This walk-through concerns a nanobody against a STAS domain-containing protein from Ruegeria. Each mutant's effect on binding, like each structure described here, comes from computer prediction and has not been checked by experiment.

The target's sequence: MEINVIQHDGYAQLVVTGRIDSSTAPQFEGALIGQLDGATTSTLVDMTAVDFVSSAGLRVFLMGAKKVKGTAAQMILCAMNDNIRNVFKMSGFDRILSIADSLEDGVGQVSS
The starting nanobody's sequence: EVQLVESGGGLVQAGGSLRLSCVASGIITDDILMAWYRQPPGNERDWVATILAEFLLYADSVKGRFTVSRDNAKNTLYLQMNSLEPEDTATYYCWDNDRNIWGQGTLVTVSS

Modelled complex:
């Protein structure tokens, strides 16, 4: 699993590549929570190249949502493939997390 | 092969309570995302609640009335349903995310 952070004017883009499973979730947690902790701007989690998310990976997204709750900063997930989108739908996460269909839609939401 | 079996459904008066159980034939742990769904007669399955580690998530329609919990020593997921309303009438299913398996469901009927 690889994580690259692209700093934009007004938001950060976390580009995640590969699998978010029990073996990689600690690395993902460190990167995501580190980005969100004390953040004054929103974070866009770019999932274009994410192949798999286990329950361990899903827990990290819940920790991220908790971190931004009640702050001015947002955490927005975007560009999930069909398999990943179905996992989030089946877990009820799509009703709790901010999810955009595409990178472009996600950028629109973090810039507004 | 792990199987899920729901029980505890039945006929109950509005305002009443029921506790549903979902027994897994294999080991469940805090790291496994599990959820409750319900299917009202003639309708699609709707998400009710999710449990993953310390996180408990609820649909708005049941928040404050339903409580999801589990006992890992008994391989059992619970749904405590209080202040039941006729709109809660449905077949209730449990779901294991990582195994992508469903129980056969238990019918709850709430009469006015």
């Amino acid at each position: 699993m690889e994580i690259n952070v692209i700093q934009h004017d007004g938001y950060a883009q976390l580009v995640v590549t590969g699998r978010i499973d029990s073996s990689t979730a600690p690395q993902f947690e460190g990167a995501l929570i580190g980005q969100l902790d004390g953040a004054t701007t929103s974070t866009l989690v770019d999932m274009t190249a994410v192949d798999f998310v286990s329950s361990a990976g899903l827990r990290v997204f819940l920790m991220g949502a908790k971190k931004v709750k009640g702050t001015a900063a947002q955490m927005i997930l975007c560009a999930m493939n069909d398999n990943i989108r179905n996992v989030f739908k089946m877990s009820g996460f799509d009703r709790i997390l901010s999810i955009a269909d595409s990178l472009e839609d996600g950028v629109g939401q973090v810039s507004s | 092969e792990v199987q899920l079996v729901e029980s505890g459904g039945g006929l109950v008066q509005a305002g009443g309570s029921l506790r549903l159980s979902c027994v897994a034939s294999g080991i469940i742990t805090d790291d496994i995302l599990m959820a409750w769904y319900r299917q009202p007669p003639g309708n699609e399955r709707d998400w009710v609640a999710t449990i993953l580690a310390e996180f408990l998530l609820y649909a708005d329609s049941v928040k404050g009335r339903f409580t999801v919990s589990r006992d890992n020593a008994k391989n059992t997921l619970y749904l405590q349903m209080n202040s039941l309303e006729p709109e809660d009438t449905a077949t209730y299913y449990c779901w294991d995310n990582d195994r992508n398996i469903w129980g056969q469901g238990t019918l709850v009927t709430v009469s006015s």

In the modelled complex, the nanobody sits across two stretches of the target. One runs from V53 to L62 and includes S55, L58 and the positively charged R59. The other runs from V87 to I96 and includes M90, S91 and F93. From CDR1, the backbone of L33 hydrogen-bonds to S55 while its side chain rests against S91 and F93. In CDR2, the side chain of T50 hydrogen-bonds to the backbone of S91, L52 covers S55, L58 and R59, E54 forms a salt bridge with R59, F55 reaches L62 and M63, and L57 meets F93 and I96. In CDR3, W95 lies on M90, while N97 and D98 both hydrogen-bond to S55. The framework helps too: Y37 and W102 contact M90, and W47 covers S91, G92 and R95.

Begin with charge. E54, in CDR2, holds R59 through a salt bridge. The mutation E54K swaps its negative charge for a positive one. How does the mutant compare with the starting design?

Prediction: the effect is negative, so the starting design remains the running best. K54 has no lasting contact with the target. A likely reason is that lysine and R59 are both positive and repel each other.

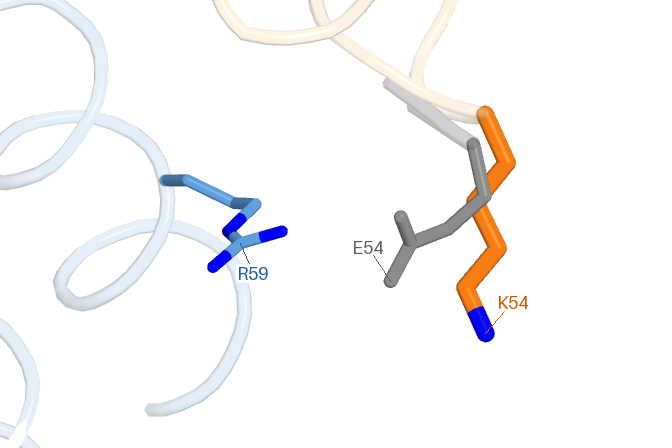
Close-up of E54K beside target residue R59, with the old side chain in gray, the new one in orange and the target in blue. Here and below, any dashes link polar atoms that lie close in one sampled model; a bond that most other predictions lack is treated as absent in the text.

Now take three mutations together, L33V/F55E/L57Y. L33 offers its backbone hydrogen bond to S55 and its side chain to S91 and F93; F55 lies against L62 and M63; L57 touches F93 and I96. What happens when all three change?

Prediction: this mutant is expected to diminish binding, and the starting design stays in place. V33 keeps the backbone hydrogen bond, E55 finds a salt bridge with K66, and Y57 adds contact with L62. Yet E54 loses its salt bridge with R59, and L52 loses S55 and L58. Those losses may outweigh the gains, though the trial cannot say which mutation is responsible.

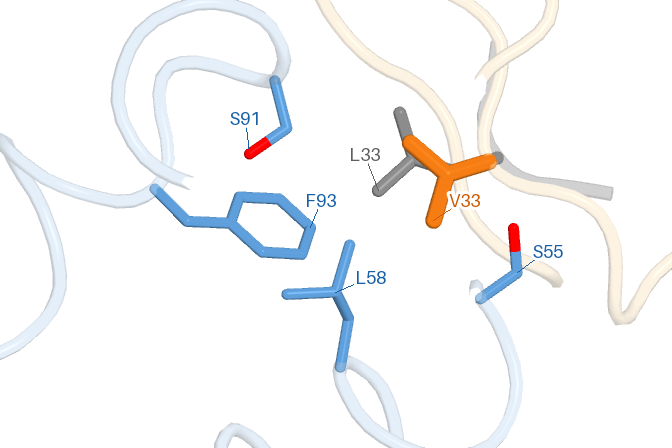
Close-up of L33V with target residues S55, L58, S91 and F93.

Move to CDR3, where N97 hydrogen-bonds to S55. N97D keeps nearly the same size but adds a negative charge. Does that matter?

Prediction: hardly at all. The effect is neutral, and the starting design is still the running best. D97 only grazes S55, L58 and V87, and the hydrogen bond to S55 disappears, as do two others made to S55 by L33 and D98. Why these losses cost so little is not clear from the contacts.

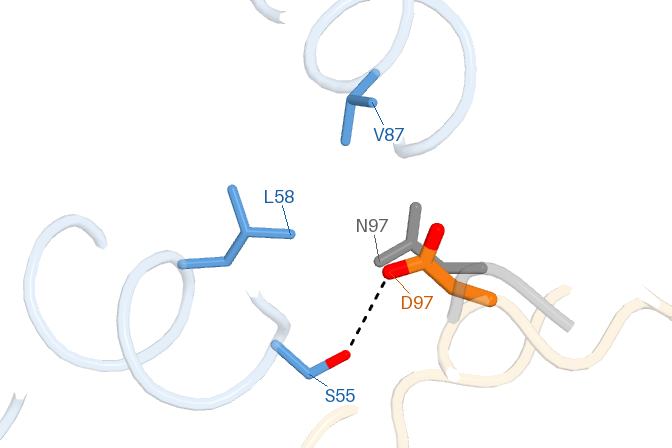
Close-up of N97D with target residues S55, L58 and V87.

Stay at the same position, with N97 and its hydrogen bond to S55 restored. N97I replaces a polar side chain with a greasy, branched one. Is the hydrogen bond worth more than the greasy surface?

Prediction: the mutant is predicted to boost binding, and I97 is carried forward in the new running best. The hydrogen bond is gone, and I97 makes only light contact with S55, L58 and V87. Perhaps a nonpolar side chain is simply more at ease near L58 and V87 than a polar one.

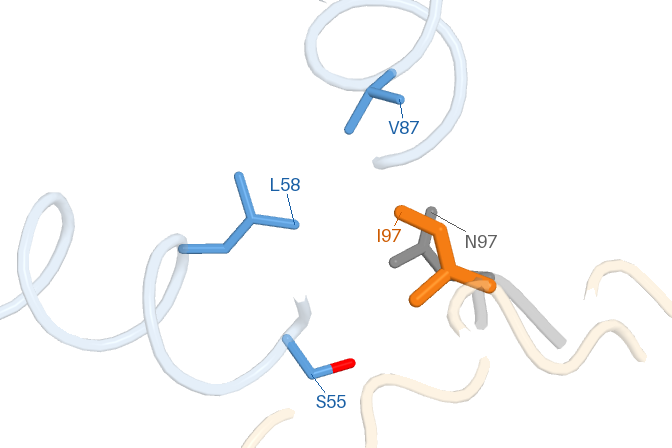
Close-up of N97I with target residues S55, L58 and V87.

Next comes T50 in CDR2, a small residue whose side chain hydrogen-bonds to the backbone of S91. T50Y keeps a hydroxyl group but adds a large aromatic ring. Can the site accommodate it?

Prediction: the effect is strongly negative, and the running best keeps T50. Y50 actually gains contacts, hydrogen-bonding to the backbone of S91 and G92 and touching S91 and F93. Meanwhile L33 and W47 lose S91, and Y37 loses its contact with the M90 side chain. The ring's bulk probably disturbs these neighbors.

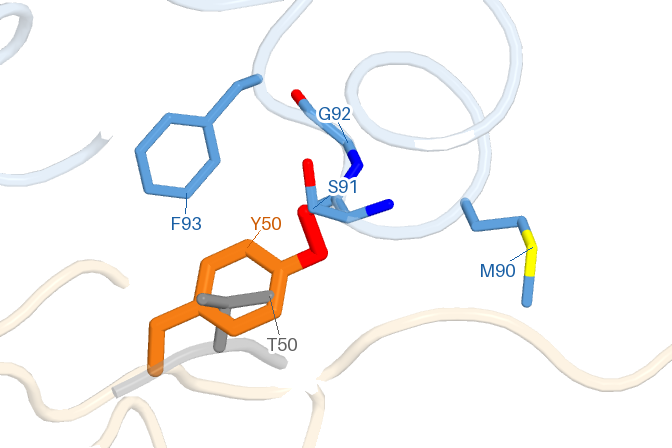
Close-up of T50Y with target residues M90, S91, G92 and F93.

Three mutations again, I32N/A53D/I97L, spread over all three CDRs. I32 brushes S55, A53 rests on R59, and I97 lightly touches S55, L58 and V87. What does the trio do?

Prediction: the effect is positive, and N32, D53 and L97 all join the running best. D53 now forms a salt bridge with R59, L97 extends its light contacts to S54 and S91, and N32 still just brushes S55. The new pairing of opposite charges is a plausible contributor, but the three mutations have not been separated.

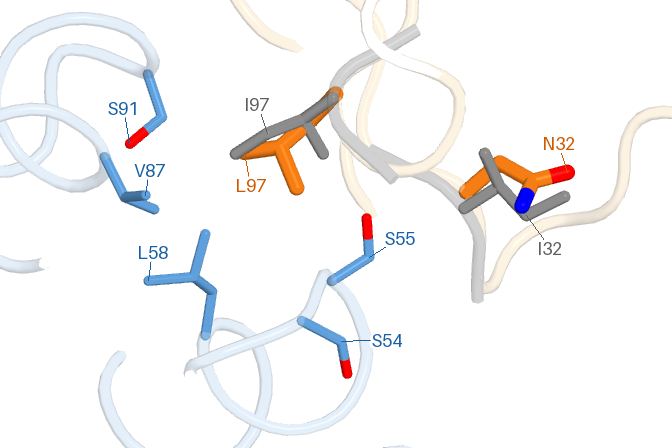
Close-up of I97L and I32N with target residues S54, S55, L58, V87 and S91.

F55 in CDR2 covers L62 and M63, with the positively charged K66 nearby. F55D gives up the aromatic ring for a small acid. Is that a good trade?

Prediction: it comes out about even, so the running best keeps F55. D55 forms a salt bridge with K66 and still touches L62, but M63 is lost and D53 loses some of its contact with R59. The new charge pair may roughly repay the lost nonpolar contact.

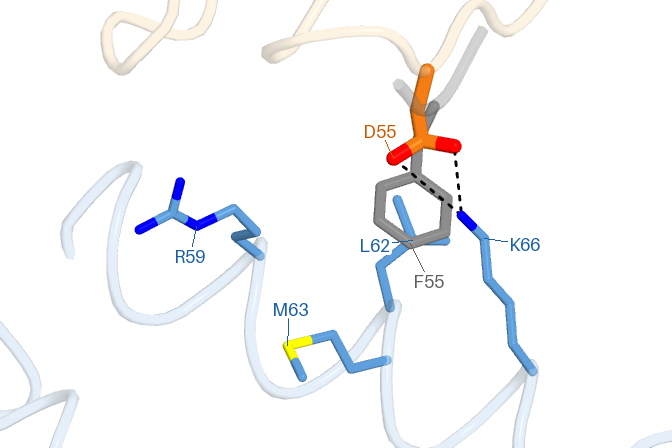
Close-up of F55D with target residues R59, L62, M63 and K66.

Return to position 54. With D53 now paired to R59, E54 has only marginal contact with that arginine. E54D keeps the charge and shortens the side chain. Does such a small change register?

Prediction: yes, this mutant is predicted to boost binding, and D54 enters the running best. D54 itself has no lasting contact. The changes appear around it: T50 now touches S91 with its side chain, and F55 reaches F93 and I96, while L57 gives up F93. The shorter acid may let its neighbors settle better, but its own contacts do not explain the gain.

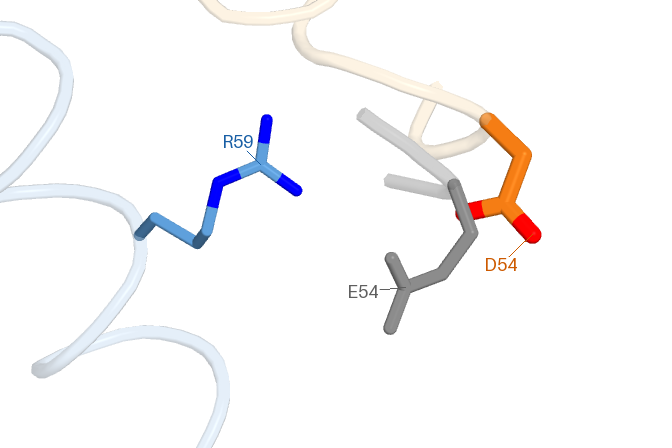
Close-up of E54D beside target residue R59.

What if position 97 goes back to its original residue? L97 now rests on S54, and L97N restores the polar side chain in this improved background.

Prediction: the effect is strongly negative, and L97 stays. N97 regains its hydrogen bond to S55, yet F55 loses F93 and I96, and L57 loses G92. As before, the hydrogen bond does not seem to make up for a lost nonpolar side chain.

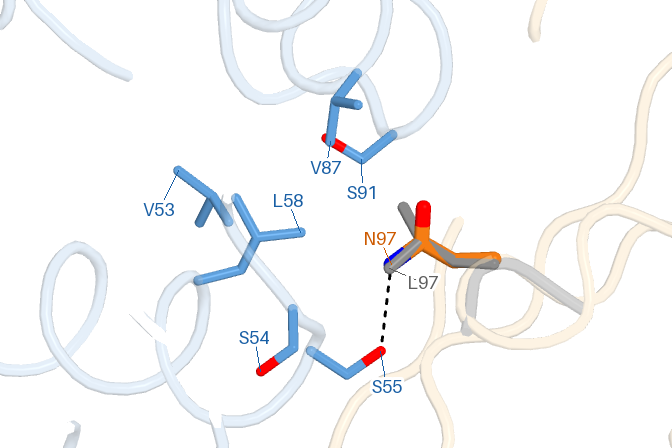
Close-up of L97N with target residues V53, S54, S55, L58, V87 and S91.

Consider D30Y/L33V/L52Q. The backbone of D30 hydrogen-bonds to R59, L33 keeps its backbone bond to S55 and its contact with S91 and F93, and L52 covers L58 and R59. Which way does this mutant go?

Prediction: neither way to any real degree, and the running best is unchanged. Y30 loses the hydrogen bond and only skims R59. V33 keeps its backbone bond and touches S55 and F93. Q52 hydrogen-bonds to the backbone of S55 while staying on R59. Gains and losses may cancel, but individual effects remain hidden.

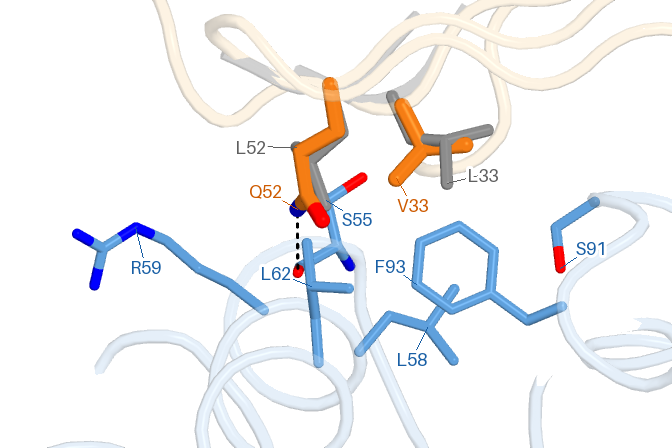
Close-up of L33V and L52Q with target residues S55, L58, R59, L62, S91 and F93.

Now D31E/D54E/L56T. D31, in CDR1, forms a salt bridge with R59, while D54 and L56 in CDR2 have no lasting contact. Two acids grow longer and one greasy residue turns polar. What follows?

Prediction: the effect is neutral, and the running best keeps D31, D54 and L56. E31 only skims S55 and R59, so its salt bridge is lost, and the other two remain without steady contact. D53 may be enough to hold R59, although the contacts do not settle the matter.

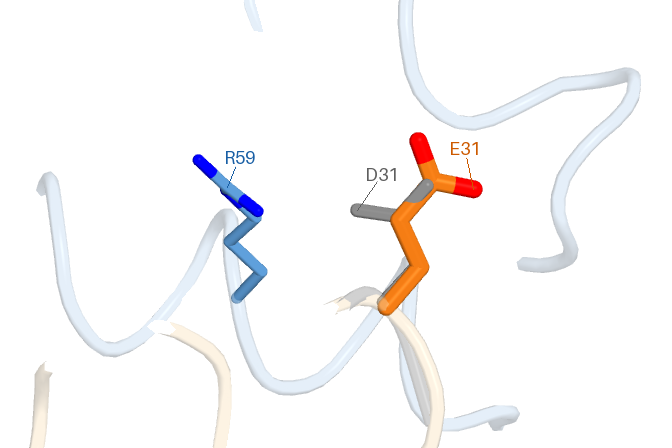
Close-up of D31E beside target residue R59.

D53 can also be tested alone. It touches R59 and forms a salt bridge with it. D53S keeps a small polar side chain but removes the charge. How much does the charge count?

Prediction: the mutation is predicted to diminish binding, and D53 is retained. S53 merely grazes R59, and F55 shifts from F93 and I96 toward M63. The likeliest reason is that neutral serine cannot form a salt bridge with arginine.

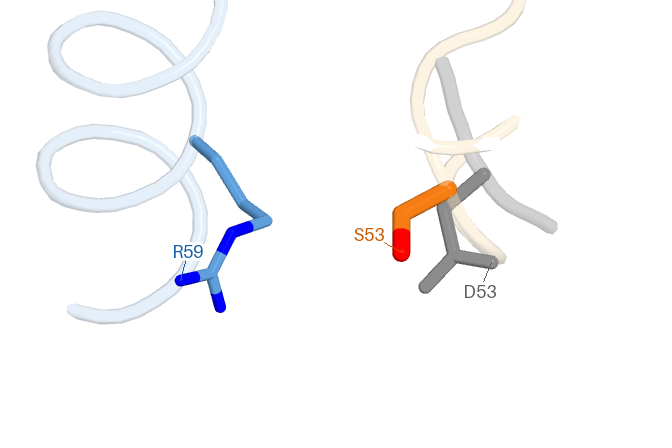
Close-up of D53S beside target residue R59.

Another trio is N32E/L52F/L97I. N32 lightly touches S55, L52 lies over L58 and R59, and L97 rests on S54. Can the interface absorb all three?

Prediction: the effect is strongly negative, and none is kept. The nanobody shifts on the target. E32 has no steady contact, F52 keeps R59 but loses L58, and I97 only brushes S55. L33 also loses its backbone hydrogen bond to S55. The larger F52 ring might contribute to the shift, but the trial does not isolate it.

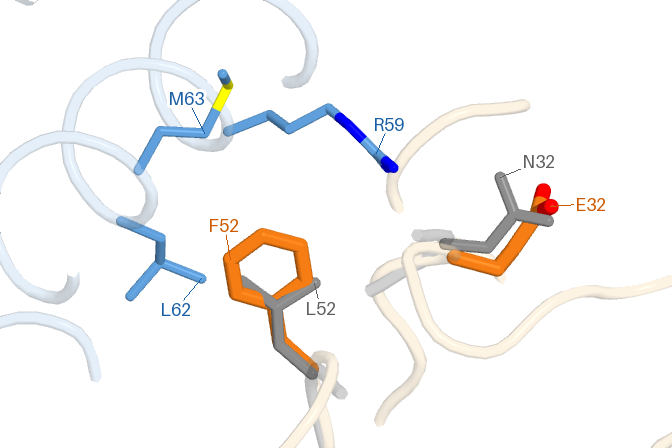
Close-up of L52F and N32E with target residues R59, L62 and M63, the old binder laid onto the new pose.

In L33M/L52I/F55E, three nonpolar residues change at once. L33 touches S91 and F93 besides its backbone bond to S55, L52 covers L58 and R59, and F55 spans L62, F93 and I96. Does the new set serve as well?

Prediction: no, the mutant is predicted to diminish binding greatly, and the running best stands. M33 keeps the backbone bond but loses F93, I52 trades L58 for S55 and F93, and E55 pairs with K66 while losing F93 and I96. Putting a charge in place of a ring that touches nonpolar residues may hurt, though blame cannot be assigned to one mutation.

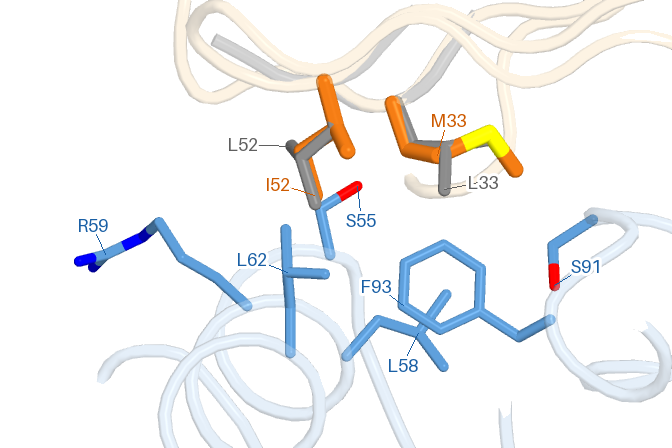
Close-up of L33M and L52I with target residues S55, L58, R59, L62, S91 and F93.

T50 returns, its side chain hydrogen-bonded to the backbone of S91 and also touching S91. T50I is similar in size but has no hydroxyl. Is shape enough?

Prediction: the effect is strongly negative, so T50 stays. I50 only skims L62 and I96, and the nanobody shifts. D46 gains a salt bridge with R95, but L33 loses its backbone bond to S55. Isoleucine's side chain cannot hydrogen-bond, which probably explains much of the loss.

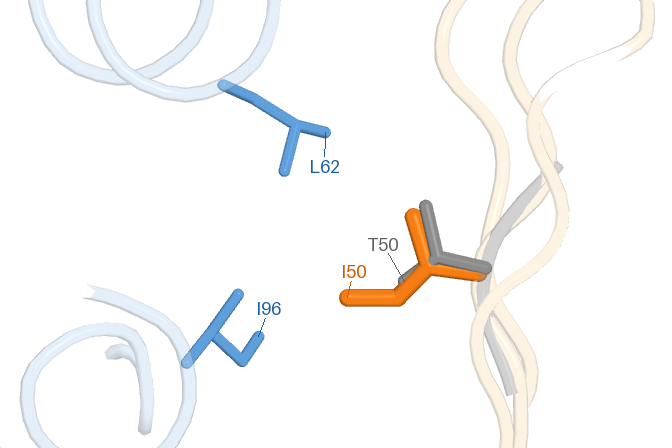
Close-up of T50I with target residues L62 and I96, the old binder laid onto the new pose.

Consider N32D/L33I/D53V. N32 brushes S55, L33 makes its backbone bond to S55 and touches S91 and F93, and D53 holds R59 by a salt bridge. What does this mutant do?

Prediction: it is expected to weaken binding by a wide margin, and the running best is unchanged. D32 still only brushes S55. I33 keeps the backbone bond but exchanges S91 and F93 for S55 and L58, and V53 merely skims R59. Losing the charge at 53 is a plausible part of the cause, in line with D53S, but the other two mutations may share it.

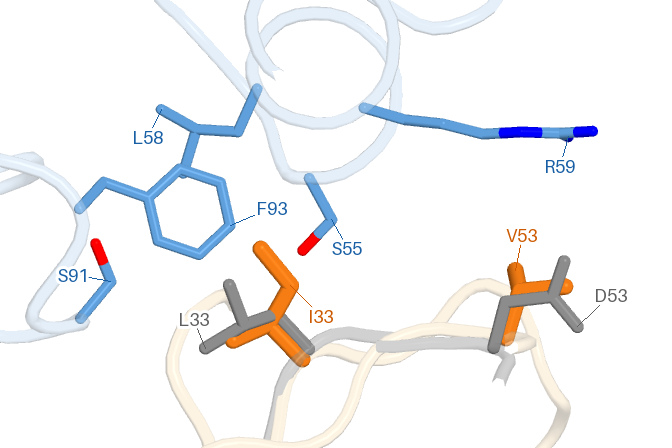
Close-up of L33I and D53V with target residues S55, L58, R59, S91 and F93.

The overall best is therefore the running best that gained D54, and it is predicted to bind far better than the starting design. It differs by four mutations: I32N, A53D, E54D and N97L.

The final nanobody's sequence: EVQLVESGGGLVQAGGSLRLSCVASGIITDDNLMAWYRQPPGNERDWVATILDDFLLYADSVKGRFTVSRDNAKNTLYLQMNSLEPEDTATYYCWDLDRNIWGQGTLVTVSS

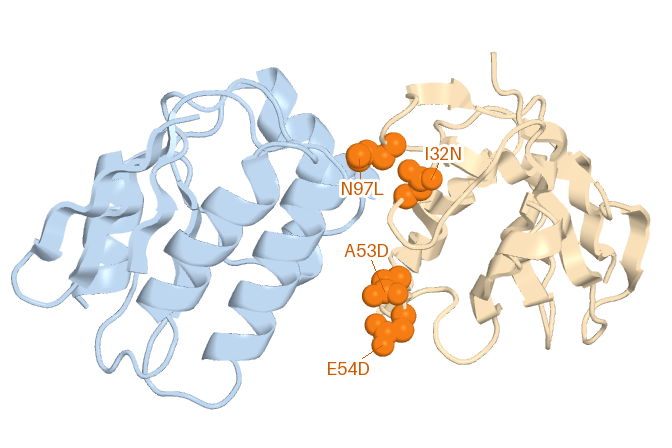
The whole final complex, with the target in pale blue, the binder in pale orange and the side chains that differ from the start as orange spheres.

What, then, does this target want from a binder? Around R59, the predictions favor negative charge. D53 is the clearest case, since replacing it with serine alone is harmful. At 54, lysine is unfavorable and aspartate improves on glutamate when tested alone, though returning to glutamate within a trio is neutral. D31 also pairs with R59, but its change to glutamate was tested only in that same trio.

Against the S91 backbone, position 50 favors a small side chain that can hydrogen-bond. Tyrosine keeps the bond but is too bulky, while isoleucine lacks the bond; both fare far worse.

Near S54, S55, L58 and V87, position 97 favors a nonpolar side chain. Isoleucine beats asparagine and leucine far outdoes it, even though asparagine can bond to S55. Leucine and isoleucine were never compared in isolation.

Elsewhere, the lessons are softer. L33 and L52 cover the nonpolar middle, and no replacement for either improves the design, but all were tested in groups. Valine at 33 and glutamine at 52 appear in a neutral trio, so neither position is shown to be rigid. At 55, phenylalanine reaches nonpolar residues, while an acid can reach K66: aspartate alone is neutral, and glutamate appears only in losing groups. Y37, W47, W95, D98 and W102 complete the modelled interface, but were never changed, so their importance is untested.

In short, the predictions favor an acid facing R59, a compact hydrogen-bonding residue at S91 and a nonpolar residue at 97. They caution against positive charge near R59, bulk at position 50, and trading a well-placed nonpolar side chain for one more hydrogen bond.